Q: The target is large ribosomal subunit protein bL17 from Sulfurihydrogenibium sp.: MRHRVKTKSFHRKKEQREALFINLAKSLILNGKVETTLPKAKALRSFVEKLVTLAKEDTIHSKRLVAQRLKDQKVAKKLYTEIAPLFKERNGGYTRIYKLENRRIGDGGEKALIEFVEYPS

The starting design is a 64-residue minibinder: PDEDEDEGPGSEYTDADVAAVREHLREMRRREPDSDDDLIVLAISLIYGFNEATARRAKARAEQ

Folding the sequences together gives this model.
């Protein structure tokens, strides 16, 4: 019985990675841009753009899904009330990525800035 | 020994889920063909509400 719990430490490391990724997505939504590694920016783009498309549906179901995916009702509300309406006339392409060649020293990975192409002022 | 075929939220997927994942992967691969698989799995898990093991299975099925 006690030997059956060895997988819990593995799941906690995965949960930490998931939380960090969600926090990057929330930062992008709250600030309109976020700096991260290039691989994370690419993955973040696909996740956030899917959420924007979902938020544009403006239904009770879509709003609940957005909040569930972000695990944050406040950030989800900003997405579907402030950000998604800016993209009513656009289908995809809600963000863009810039490579940051010499912006950082230390991590060794490629750095990038991802931002919304439209963002509330 | 056995896989952690855990139960609970996000441990199952449907044929509709596989189709949605397939379309999503096609878009990601078109835009960025060298995307990191672990980050792709993470994004799928978050977009569709799967746990990681289920997201990996759904991705593998969608790629077949």
């Amino acid at each position: 019985m006690r030997h059956r719990v060895k997988t819990k430490s593995f799941h906690r490391k995965k949960e930490q990675r998931e939380a960090l990724f969600i926090n990057l997505a929330k930062s992008l939504i709250l600030n309109g841009k976020v700096e991260t590694t290039l691989p994370k920016a690419k993955a973040l783009r696909s996740f956030v753009e899917k959420l924007v498309t979902l938020a544009k549906e403006d239904t009770i179901h879509s709003k609940r899904l957005v909040a569930q995916r972000l695990k944050d009702q406040k950030v989800a509300k900003k997405l579907y009330t402030e950000i998604a309406p800016l993209f009513k006339e656009r289908n995809g392409g809600y963000t863009r990525i810039y490579k940051l060649e010499n912006r950082r020293i230390g991590d060794g990975g490629e750095k990038a800035l991802i931002e919304f192409v439209e963002y509330p002022s | 020994p056995d896989e952690d075929e855990d139960e609970g939220p996000g441990s199952e997927y449907t044929d509709a889920d596989v189709a949605a994942v397939r379309e999503h992967l096609r878009e990601m691969r078109r835009r960025e063909p060298d995307s990191d698989d672990d980050l792709i799995v993470l994004a799928i898990s978050l977009i569709y509400g799967f746990n990681e093991a289920t997201a990996r299975r759904a991705k593998a099925r969608a790629e077949q």

Where do they meet?

A: On a helical surface of the target, where F21, P39, A43 and F47 offer nonpolar contact amid charged residues such as E18, K42, R45, K50 and R69. The binder lays L39, L42, L46 and I47 of its third helix against this surface, while its R31 and E32 form salt bridges with target E49 and K42. All structures and binding changes here are computed predictions, not laboratory measurements.

Q: Does the binder swap D38E improve recognition of the target?

A: No, predicted recognition is essentially unaffected. D38, in helix 3, has no stable target contact, and the longer glutamate cannot be placed reliably. The starting design remains the current lead.

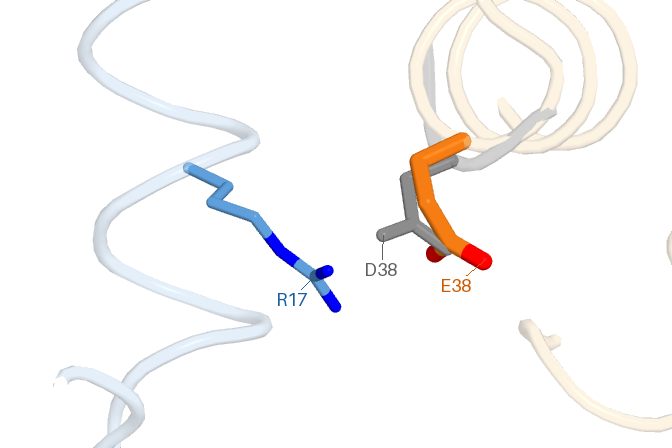
D38E beside target R17, with the old side chain gray, the new one orange and the target's residues blue. Dashes in these pictures mark polar contacts in a single prediction; some don't hold up in repeat predictions, and the text doesn't count them.

Q: Suppose I introduce L46N and Y48F together. What happens to binding?

A: Predicted binding decreases. Binder L46 rests against target E18, F21, I22 and F47, with a backbone hydrogen bond to R69, while binder Y48 only grazes target K50 and R69. The candidate's pose is uncertain. A polar amide may suit that largely greasy patch poorly, but neither swap can be blamed alone.

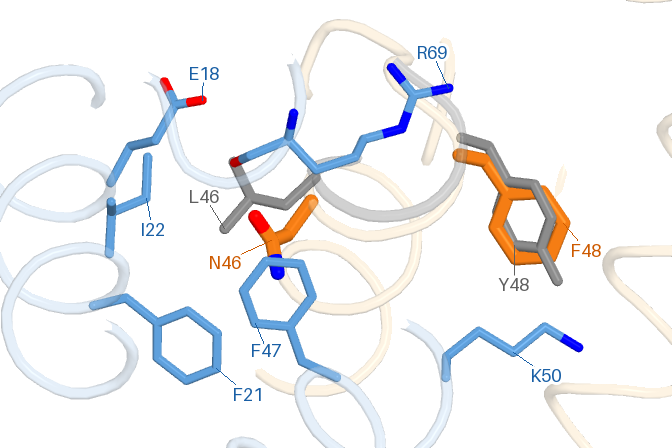
L46N and Y48F laid onto the earlier pose, with target E18, F21, I22, F47, K50 and R69.

Q: Is L42N an upgrade or a downgrade?

A: A predicted downgrade. Binder L42 lies against target E18 and F21. There is no dependable pose for asparagine, but being shorter and polar, it probably covers the aromatic ring less well.

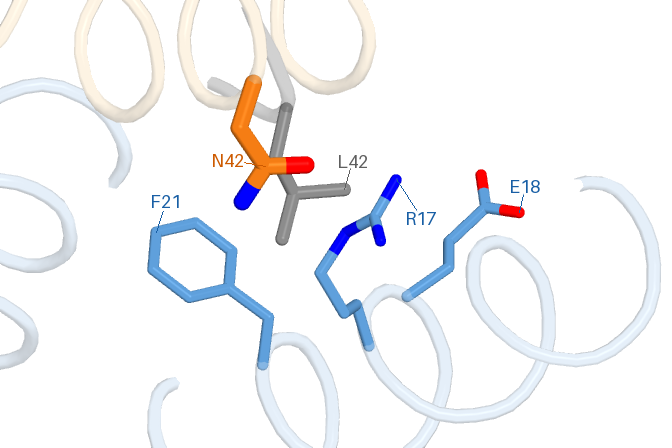
L42N with target R17, E18 and F21.

Q: Is L39P likely to make the binder stickier?

A: No, it is predicted to be less sticky. Binder L39 sits against target P39 and K40. The new arrangement is unclear, but proline lacks leucine's reach and may also distort helix 3.

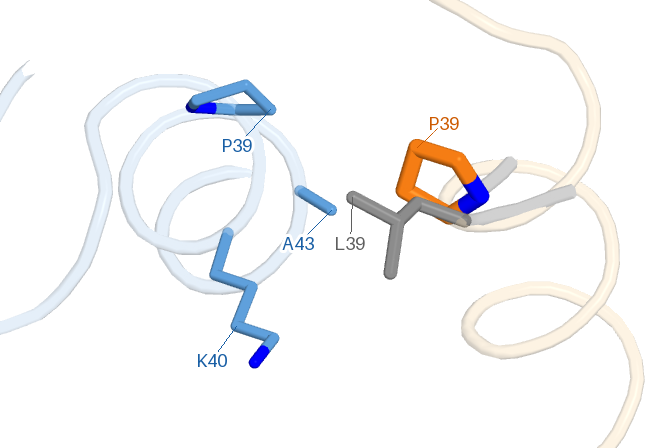
L39P laid onto the earlier pose, with target P39, K40 and A43.

Q: If the binder carries A43K, does binding get stronger?

A: No, it is expected to weaken. Binder A43, in helix 3, just brushes target A43, S46 and F47. Lysine has no reliable placement; a long, charged side chain plausibly fits badly in this mostly nonpolar spot.

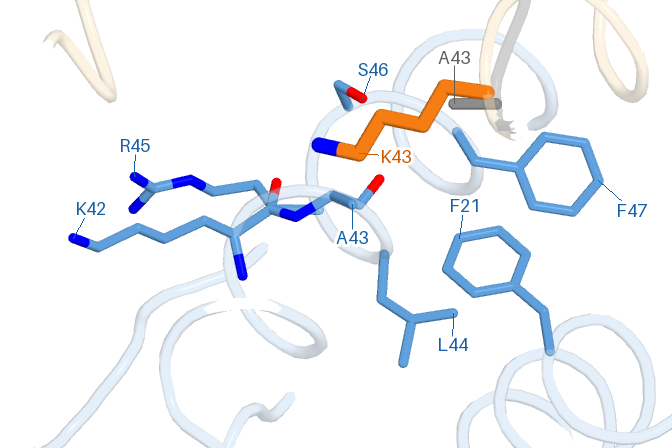
A43K laid onto the earlier pose, with target F21, K42, A43, L44, R45, S46 and F47.

Q: Does L39K give better recognition?

A: No, computed recognition worsens. The pose is unresolved, but the swap replaces the leucine touching target P39 and K40 with a positive charge, which the target's nearby lysines may repel.

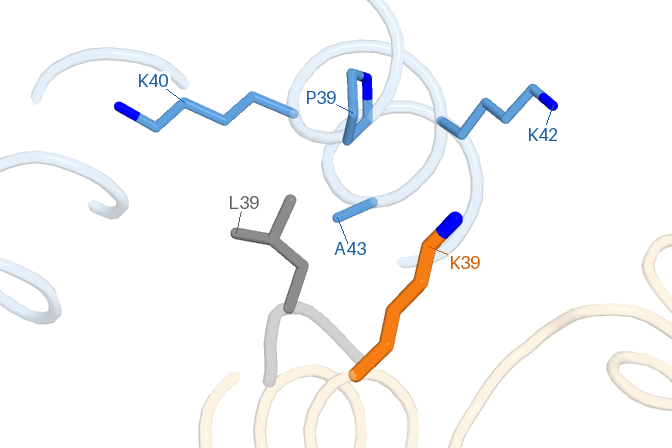
L39K with target P39, K40, K42 and A43.

Q: What happens to binding if I introduce G49Y?

A: Modelled binding decreases. Binder G49, in the loop after helix 3, makes only glancing contact with target R69, and tyrosine's position is uncertain. The contacts don't explain the loss, though the loop may need glycine's flexibility.

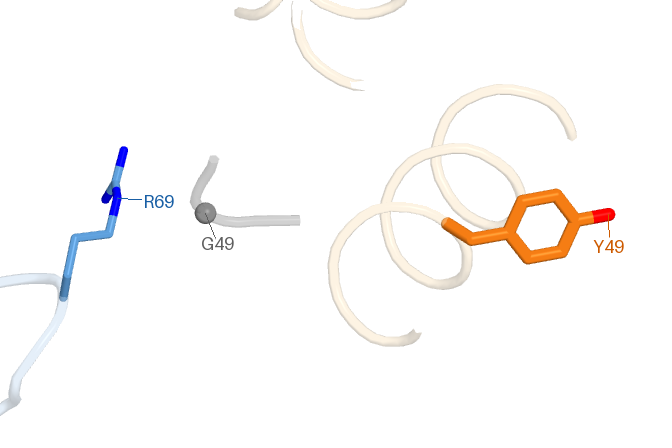
G49Y laid onto the earlier pose, with target R69.

Q: Is the D4N candidate an upgrade or a downgrade?

A: Neither; the prediction is a sideways move. Binder D4, in helix 1, hydrogen-bonds to target H11. Whether asparagine does so is unclear, but the charge seems dispensable. The starting design is still the current lead.

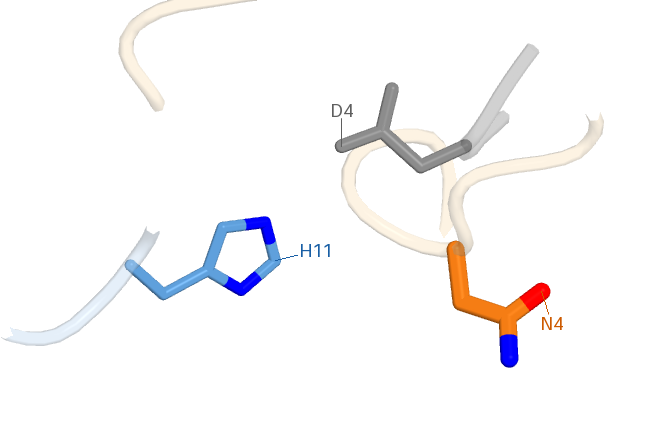
D4N laid onto the earlier pose, with target H11.

Q: Are S35L and L46A together likely to make the binder stickier?

A: Yes, it is predicted to be far stickier. In a binder loop, S35 has no lasting contact, whereas L35 meets target P39. Binder A46 keeps target F21 and F47 but gives up E18, I22 and the backbone bond to R69. The pose shifts: binder Y48 gains a backbone hydrogen bond to R69, and binder H24 leaves target S46. Added nonpolar contact and reduced bulk may let the binder settle better, though the credit cannot be divided. Both swaps carry forward into the current lead.

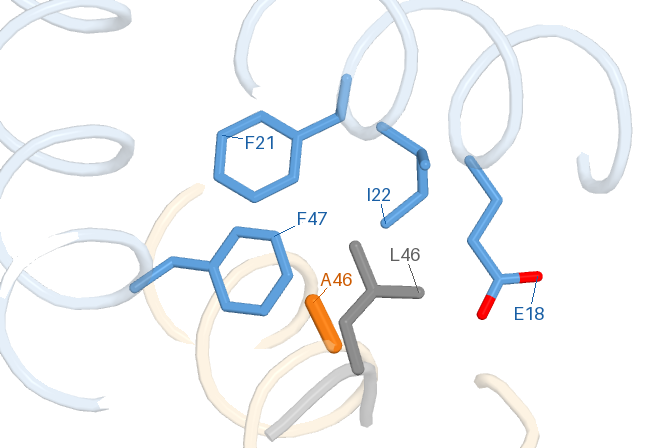
L46A with target E18, F21, I22 and F47.

Q: If that lead carries E32Q and A46F, does binding strengthen?

A: No, it is expected to weaken sharply. Binder loop residue E32 leans on target K42 and forms salt bridges with K42 and R45, which neutral glutamine cannot do. Phenylalanine may also crowd target F21 and F47, where alanine fits. With no trustworthy pose, either swap or both could be responsible.

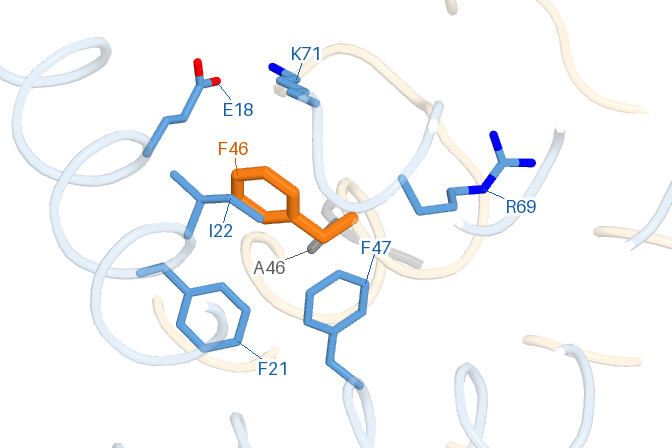
A46F with target E18, F21, I22, F47, R69 and K71.

Q: Does A46V alone improve recognition?

A: No, predicted recognition worsens. Valine retains target F21 and F47 and adds E18 and I22, so touching more residues is no guarantee of improvement. Its branched bulk may keep helix 3 from seating closely.

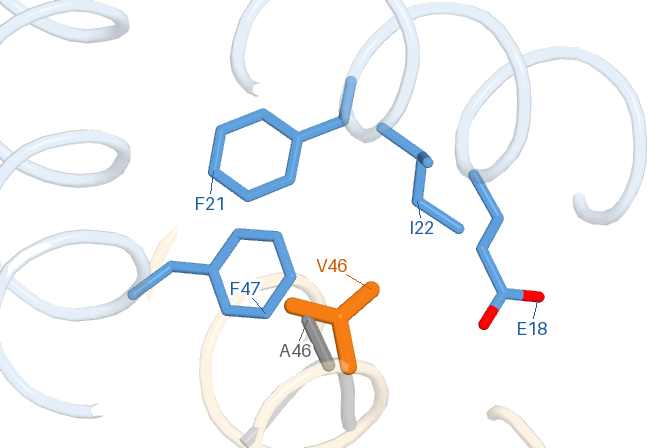
A46V with target E18, F21, I22 and F47.

Q: Say I introduce A43V. What happens to binding?

A: Computed binding increases. Binder A43 scarcely reaches target F21 and A43, while valine nestles against both and against F47. It seems to fill a small nonpolar gap. A43V joins the current lead.

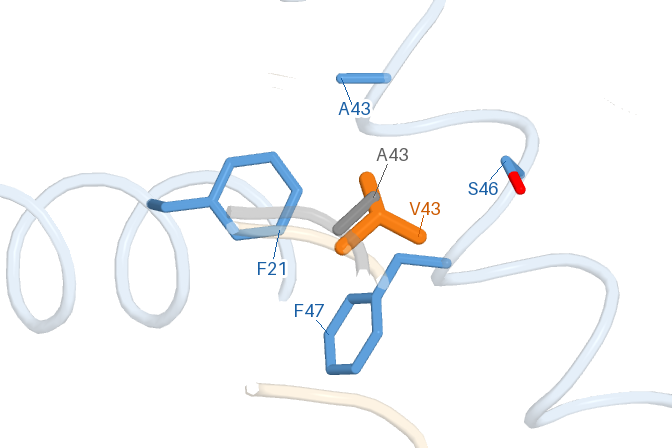
A43V with target F21, A43, S46 and F47.

Q: And L39I, upgrade or downgrade?

A: A large predicted downgrade. Isoleucine touches target P39 and A43 just as leucine does, but binder L35 loses target A43, and binder V43 loses target F47. Branching nearer the backbone may disturb the neighbors' fit, suggesting that shape matters here as well as greasiness.

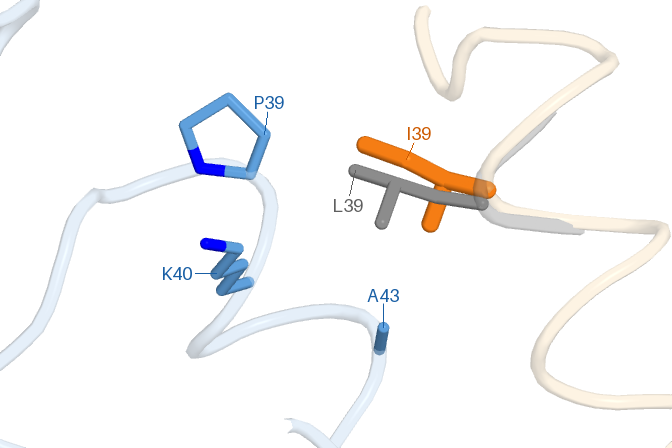
L39I with target P39, K40 and A43.

Q: Is I47T likely to make the binder stickier?

A: Yes, stickier by prediction. Binder I47 contacts target F47, K50 and L51. Threonine keeps only K50 of these, along with the backbone hydrogen bond to target R69, while binder E27 gains a salt bridge with K50. A smaller, more polar residue may suit the lysine's surroundings and leave room for that pairing. I47T enters the current lead.

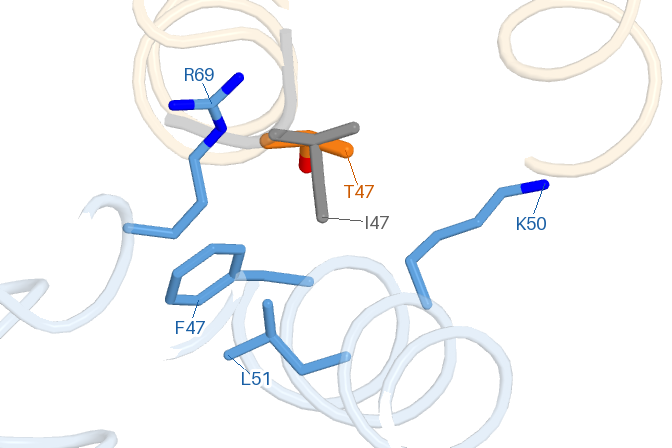
I47T with target F47, K50, L51 and R69.

Q: With A46S, would binding get stronger?

A: No, modelled binding stays about the same. Serine touches target F21 and F47 as alanine does, suggesting that small size matters more here than strict nonpolarity. The current lead keeps alanine.

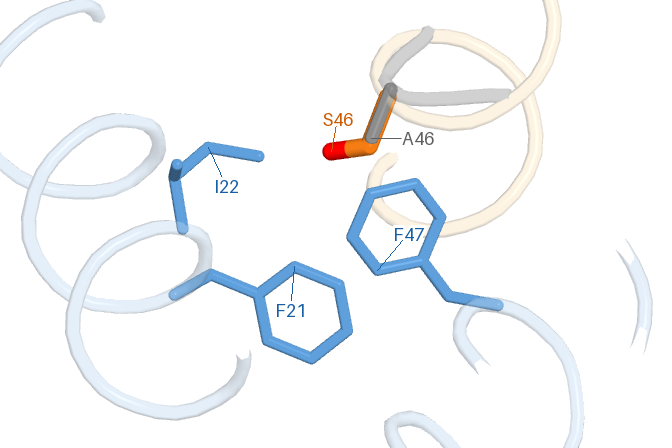
A46S with target F21, I22 and F47.

Q: Does E5D improve recognition?

A: No, predicted recognition is about unchanged. Binder E5, in helix 1, skims target H11, while aspartate rests against it and forms a hydrogen bond. That contact brings no clear benefit, and the swap is not kept.

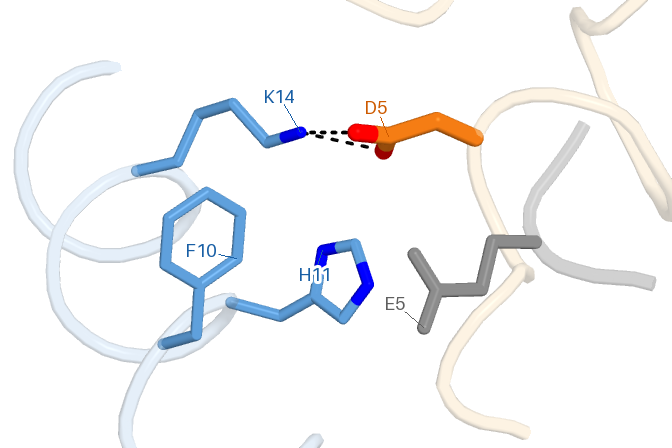
E5D, with the old binder laid onto the new pose, beside target F10, H11 and K14.

Q: Which candidate is best overall?

A: The one carrying S35L, A43V, L46A and I47T, which has a confidently modelled interface and far better predicted binding than the start: PDEDEDEGPGSEYTDADVAAVREHLREMRRREPDLDDDLIVLVISATYGFNEATARRAKARAEQ

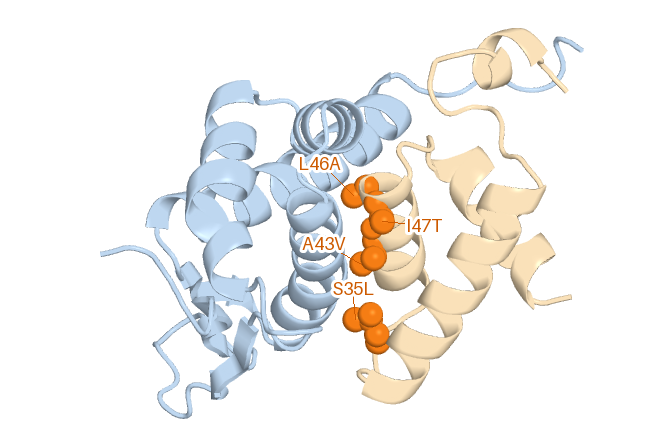
The whole final complex, with the target pale blue, the binder pale orange and the side chains that differ from the start as orange spheres.

Q: What does this target want from a binder?

A: The predictions favor a closely fitted nonpolar face. Binder L35 and L39 cover the region around target P39, K42 and A43, binder L42 covers target E18 and F21, and binder V43 reaches target A43, S46 and F47. Against target F21 and F47, binder position 46 does best small, as alanine or serine. At binder position 47, threonine is favored over isoleucine.

Around that face, the best model pairs binder E27, R31, E32, D34 and E52 with target K50, E49, R45, K42 and R17, respectively, and binder T47 and Y48 make backbone hydrogen bonds to target R69, though no candidate isolates the worth of these links.

The predictions disfavor proline, lysine or even isoleucine at binder position 39, asparagine at 42, lysine at 43, added bulk at 46 and tyrosine at 49, while conservative swaps at 4, 5 and 38 make little difference.